The target is a terpene synthase metal-binding domain-containing protein from Pentapetalae, possibly just one domain of it. Every structure here is modeled, and every verdict on binding is a prediction drawn from that modeled interface, not a measurement.

Target sequence: MANDDMYDTYGSLDEVELFTDAVKRWDTGAMVKLPCYMQICYLAMFNFGNDLAYYDLKIHGLNLLSNIKNEVANNVLGYFEFFLFL

Starting design: MSAYERFERELSDALKEIRREHPDARREAARLLAAGLVALLAATGVDDEDALEKAKRIIERIREGLQ

The predicted pose of the binder on its target:
């Protein structure tokens, strides 16, 4: 078998980069190019992030959506590697 | 319904669908979901004890979804 770090499962590095690009766009149109399992994950994250941003705006008058998009887009690959042993 | 309760419900539905339709992708989907949760919490600057407890429960559910 090739190196496990070469993503011989469904989570290839190229697919994680596609996921990251979709997060940067932050719309449901961005996810259509992703593998289906990533679309499922993206939608759950998209809905949660919008809920957090909406809640924060309603309570604190701040818009955290840009922070959410940047943090997820910039860090998801590193967090992905951290959770290899789930 | 809070954001965490809605996410927890959608997470459960997502894991069920992945187990049924994409069983080979369960580990990768679990990793993406866990990474996304941590990234979203970091972006919001979560210091709410209740939110951190809910995040711990969600991570445990994702870990169980690998089984």
């Amino acid at each position: 078998m090739a190196n496990d770090d070469m993503y011989d499962t469904y989570g290839s590095l190229d697919e994680v980069e596609l996921f990251t690009d979709a997060v940067k766009r932050w719309d449901t149109g961005a996810m259509v190019k992703l593998p289906c399992y990533m679309q499922i994950c993206y939608l759950a994250m998209f809905n949660f992030g919008n809920d957090l941003a909406y809640y924060d705006l309603k309570i604190h008058g701040l818009n955290l959506l840009s922070n959410i998009k940047n943090e997820v887009a910039n860090n998801v690959l590193g967090y992905f590697e951290f959770f290899l042993f789930l | 319904m809070s954001a965490y309760e809605r996410f927890e419900r959608e997470l459960s539905d997502a894991l069920k669908e992945i187990r049924r339709e994409h069983p080979d992708a369960r580990r990768e989907a679990a990793r993406l979901l866990a990474a996304g949760l941590v990234a979203l919490l970091a972006a919001t600057g979560v210091d709410d004890e209740d939110a951190l407890e809910k995040a711990k429960r969600i991570i445990e559910r994702i870990r169980e979804g690998l089984q």

The binder is a 67-residue helical miniprotein. Its first helix runs along target I40, A44 and F48, with a hydrogen bond from binder E10 to target N47 and a salt bridge from binder R6 to target D51. Its second helix lies against a largely hydrophobic surface that includes target F19, Y37, C41, I68, Y79, F80 and F83. Each step mutates the incumbent, the best design so far.

## Step 1: E10K, L37P

This pair gives a much poorer predicted binder, with no reliable placement on the target. Binder E10 had hydrogen-bonded to target N47, and binder L37 had rested against target F48. Lysine reverses the charge, while proline probably disrupts helix 2.

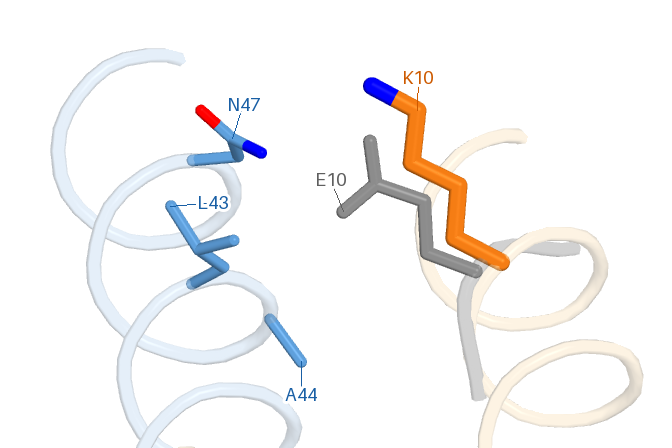
E10K beside target L43, A44 and N47, with the old side chain gray, the new one orange and target residues blue. The close-ups each come from a single predicted structure, whose polar contacts are dashed; the text follows the consensus of the predictions, so the two can differ.

## Step 2: A3W, E10Y, R31I

Predicted binding is about unchanged, so the incumbent stays. Binder W3 trades target D51 for L52, and binder Y10 hydrogen-bonds to target D51 instead of N47. Binder I31 keeps target F80 but gives up F83 and L84. Gains and losses may cancel.

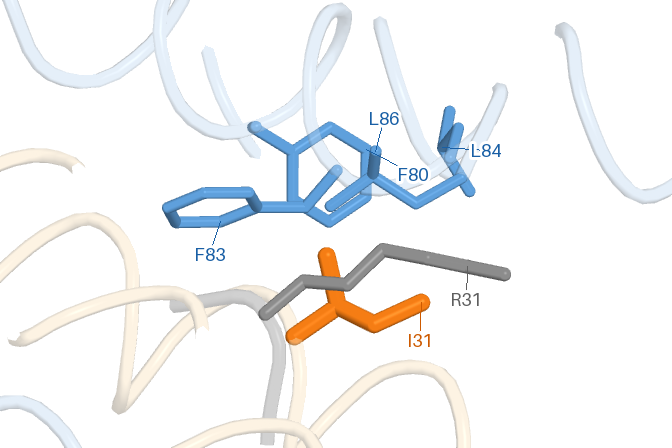
R31I with target F80, F83, L84 and L86.

## Step 3: R31Y, L33W

The result is a far poorer predicted binder that cannot be positioned with confidence. Both mutations put rigid rings on helix 2, where binder R31 lay along target F80, F83 and L84, and binder L33 met target C41. Either ring could crowd the interface.

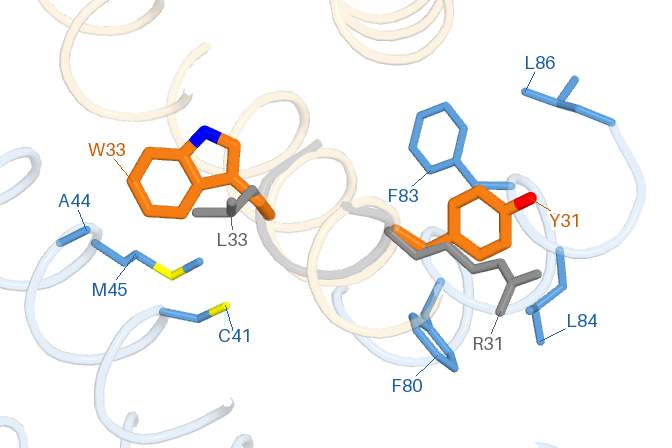
R31Y and L33W near target C41, M45, F80 and F83.

## Step 4: Y4F, I18F, A29L

These also make a much poorer predicted binder, and its placement is uncertain. Binder Y4, against target F48, loses only a hydroxyl. Binder I18, against target I40, and binder A29, grazing target Y37 and C41, both grow, perhaps beyond the available space.

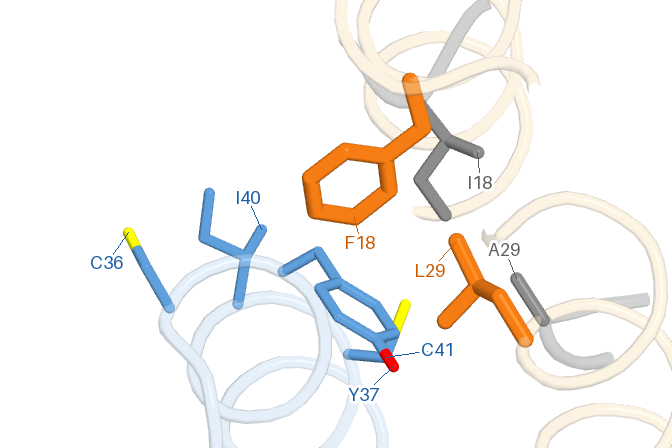
I18F and A29L with target C36, Y37, I40 and C41.

## Step 5: R31M, A39F

The variant is a poorer predicted binder, without a dependable bound structure. Methionine cannot reproduce binder R31's hydrogen bond to the target L84 backbone, though isoleucine was tolerated there in step 2. Phenylalanine may be too large where binder A39 fitted against target V72 and Y79.

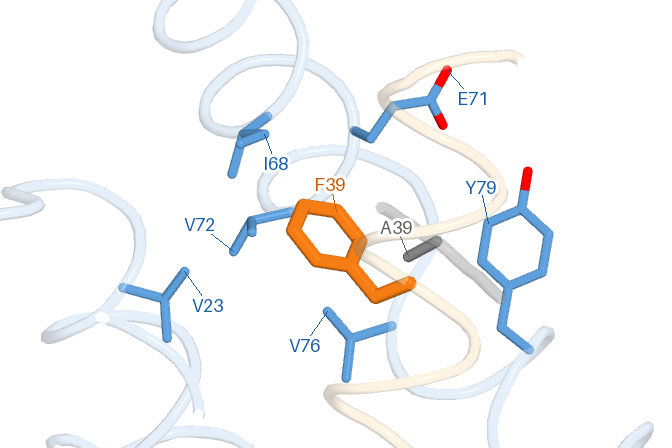
A39F among target I68, E71, V72, V76 and Y79.

## Step 6: A3P, E28T

Together these yield a better predicted binder, which becomes the incumbent. Binder P3 keeps target F48 and D51 and adds L52 and Y55; proline is usually comfortable in a helix's first turn. Binder T28 keeps target Y37, trades G11 for Y10 and F80, and hydrogen-bonds to the Y10 backbone. Either change could outweigh binder R31's lost hydrogen bond to target L84.

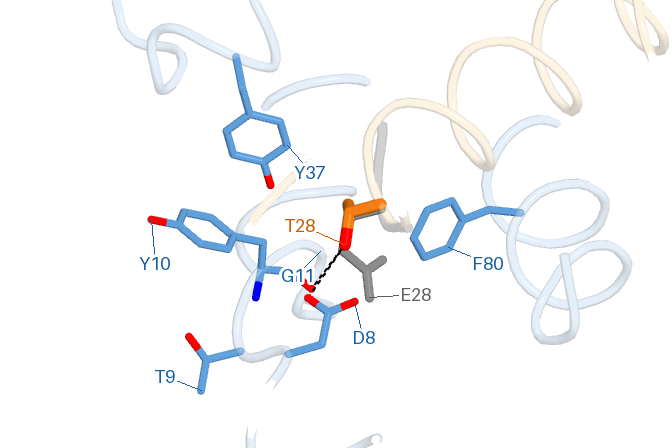
E28T with target Y10, G11, Y37 and F80.

## Step 7: E10T, A29L, L66I

This is a much poorer predicted binder, with no trustworthy docking. Threonine may be too short for binder E10's bond to target N47, and binder L66, in helix 3, had touched target L86. A29L has now appeared in two severe losses, suggesting limited room beside target Y37 and C41.

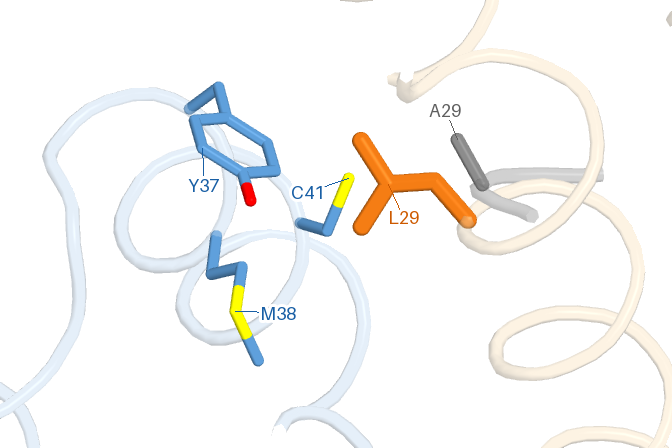
A29L near target Y37, M38 and C41.

## Step 8: A14S, G36A

A better predicted binder results, and both mutations are kept. Binder S14, in helix 1, only brushes target I40 and A44. Binder A36 makes firm contact with target M45, which glycine scarcely reached. The added methyl plausibly fills a gap and steadies helix 2, although its effect is not isolated.

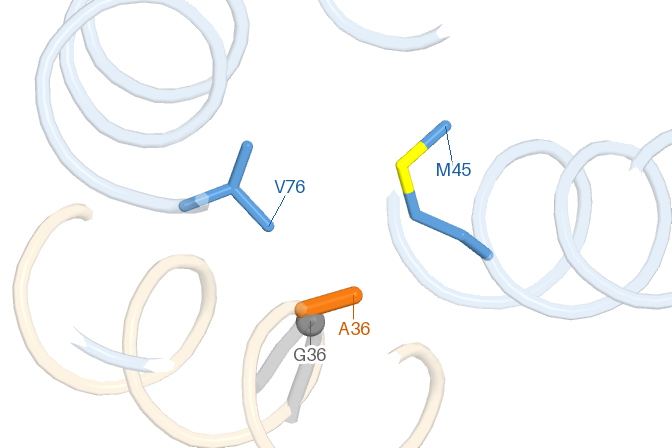
G36A with target M45 and V76.

## Step 9: A34L, A42E, A43G

The trio makes a better predicted binder and takes over as incumbent. Binder L34 offers a larger hydrophobic side chain to target F83, which alanine already touched. Binder E42 loosens contact with target E71, and binder G43 with target N67, I68 and E71, while binder T44 gains target I68. The contacts do not clearly explain the improvement.

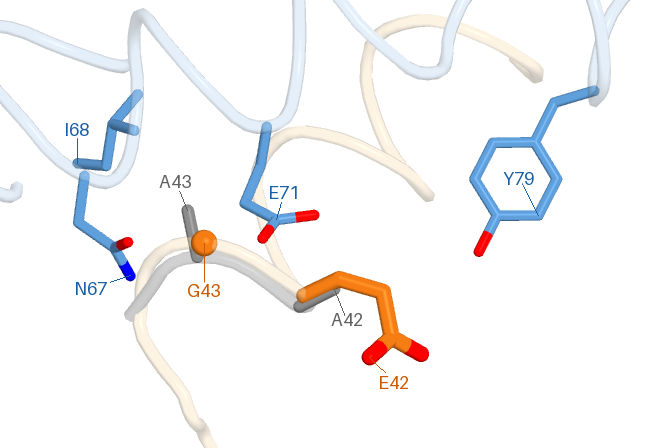
A43G and A42E beside target N67, I68, E71 and Y79.

## Step 10: E17Q, L32F

These produce a poorer predicted binder. Binder Q17 touches target I40 as glutamate did. Binder F32 keeps target M38 and F80 but leaves F19 and C41 for G11, V16 and Y37. The ring may not fit the hydrophobic pocket that leucine occupied.

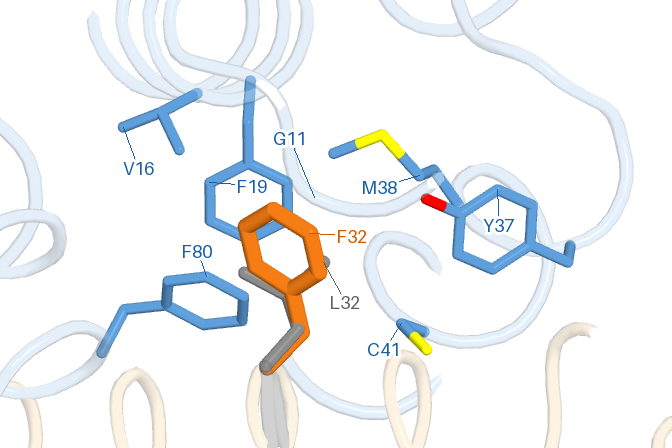
L32F among target V16, F19, Y37, M38, C41 and F80.

## Step 11: P3G, A25V, A35P

The design becomes a far poorer predicted binder, and its binding mode is unresolved. Glycine removes the binder P3 ring from target D51, L52 and Y55, and valine adds bulk where binder A25 met target Y37. Proline probably distorts helix 2 where binder A35 sat against target Y79 and F80.

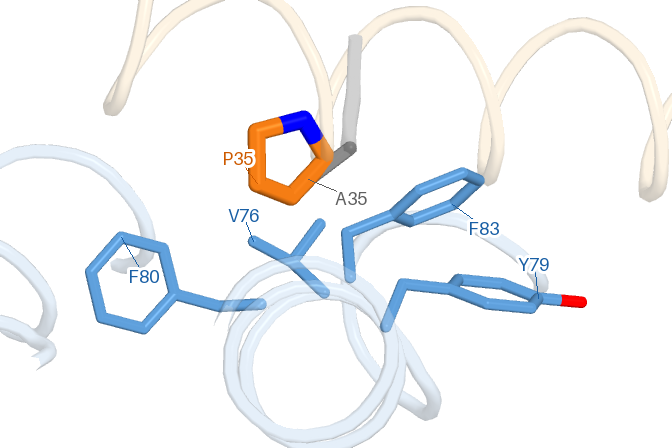
A35P with target V76, Y79, F80 and F83.

## Step 12: Y4F, T28E, G43A

Compared with the incumbent, this is a poorer predicted binder. Binder F4 keeps target F48 but loses L52. The other mutations restore starting residues: binder E28 loses target F80, and binder A43 regains target I68 and E71. The outcome is consistent with threonine or glycine having helped earlier, without separating them.

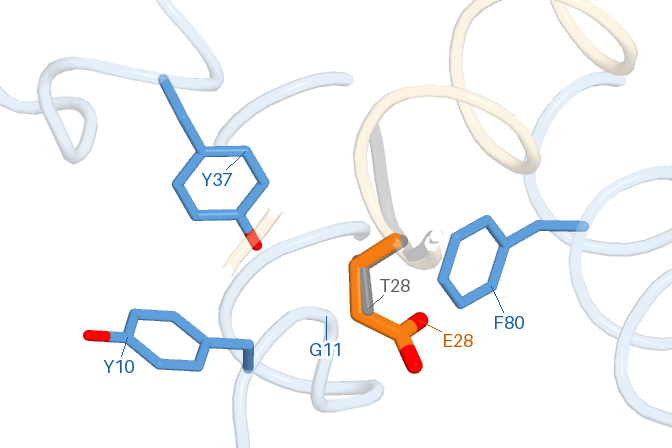
T28E with target Y10, G11, Y37 and F80.

## Step 13: I18L, L37F, T44S

A better predicted binder emerges as the new incumbent. Binder L18, in helix 1, adds target Y37 to its I40 contact. In helix 2, binder F37 sets an aromatic ring against target F48, and the smaller binder S44 retains target I68. Binder H22 also gains target C36. Closer hydrophobic fit is a plausible explanation.

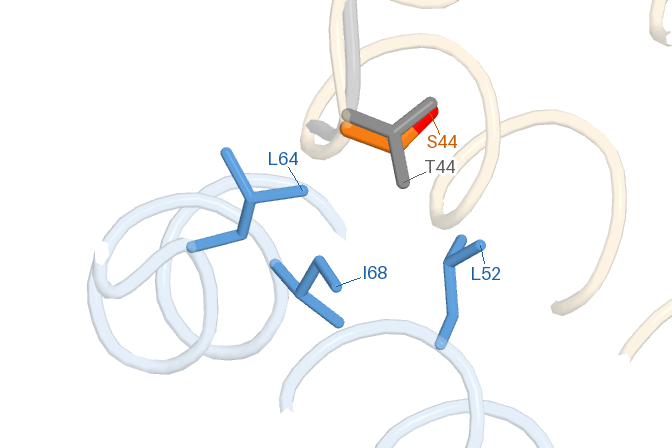
T44S near target L52, L64 and I68.

## Step 14: F7L, R31Y, A39N

This combination is a much poorer predicted binder, lacking a credible bound arrangement. Leucine removes the binder F7 ring from target A44 and F48, and asparagine brings a polar group toward target V72 and Y79. R31Y, again part of a severe loss, replaces an arginine that hydrogen-bonded to the target F80 backbone.

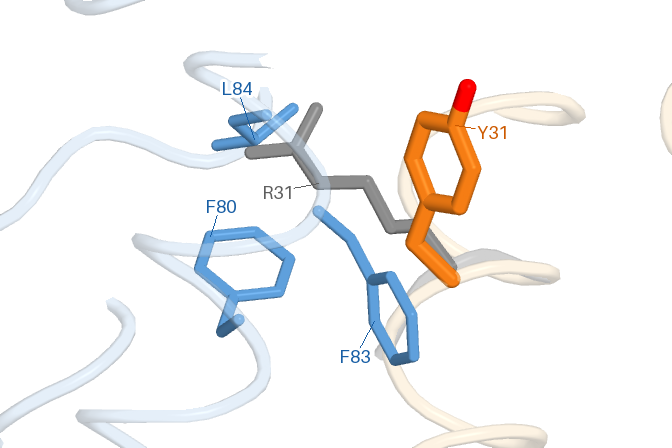
R31Y with target F80, F83 and L84.

## Step 15: P3S, R31Q, L32M

The outcome is a poorer predicted binder. Binder Q31 and M32 preserve their predecessors' contacts, including the hydrogen bond to the target F80 backbone. Binder S3 loses target L52 and Y55. That is the visible cost, though the lost charge at 31 or greater flexibility at 32 could also matter.

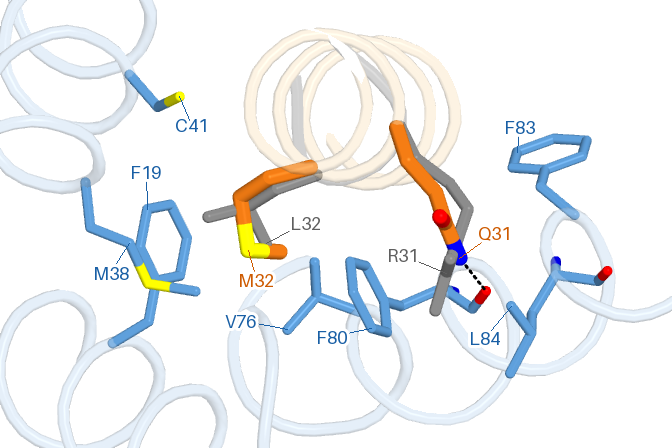
L32M and R31Q with target F19, M38, C41, F80, F83 and L84.

## Step 16: A35Y, G43V

These enlargements give a much poorer predicted binder. Binder Y35 adds target V76, and binder V43 presses against target L64, N67 and E71. Meanwhile, binder R31 loses target L84 and its bond to the F80 backbone, and binder L34 loses target F83. The extra bulk may lever helix 2 away.

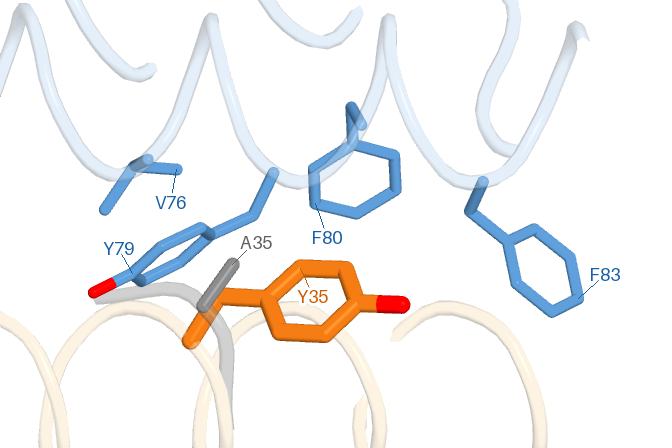
A35Y among target V76, Y79, F80 and F83.

## The final design

The best design comes from step 13 and is a far better predicted binder than the start, with a confidently modeled interface. It carries A3P, A14S, I18L, E28T, A34L, G36A, L37F, A42E, A43G and T44S.

Final sequence: MSPYERFERELSDSLKELRREHPDARRTAARLLLAAFVALLEGSGVDDEDALEKAKRIIERIREGLQ

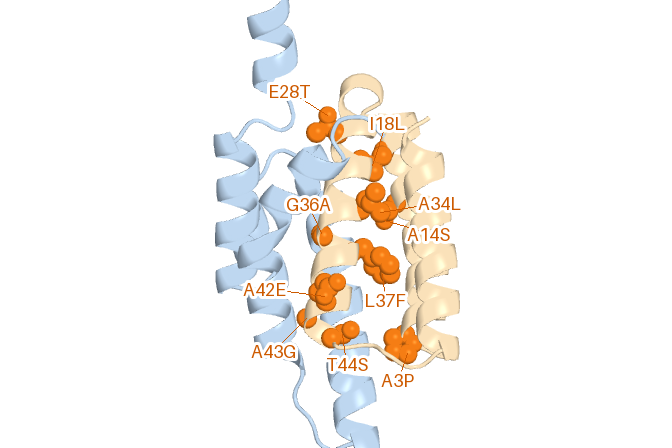
The final complex, with the target pale blue, the binder pale orange and side chains that differ from the start as orange spheres.

## What this target wants

Mutations always came in groups, so individual preferences are inferences. The predictions favor hydrophobic cover around target F48, from binder P3, Y4, F7, F37 and L40. Nearby, binder R6 and E10 supply polar partners for target D51 and N47.

They also favor leucine at binder 32 for the pocket lined by target F19, M38, C41 and F80, and binder L18 and T28 beside target Y37. Binder L34 and V38 cover target F83. The best design keeps binder R31, whose long chain follows target F80, F83 and L84, although isoleucine was tolerated in one combination.

Where helix 2 lies closest, the predictions favor small residues: alanine at binder 29, 35, 36 and 39, and glycine at 43. They argue against extra bulk at these tight sites, aromatic rings at binder 31 to 33, and proline within helix 2.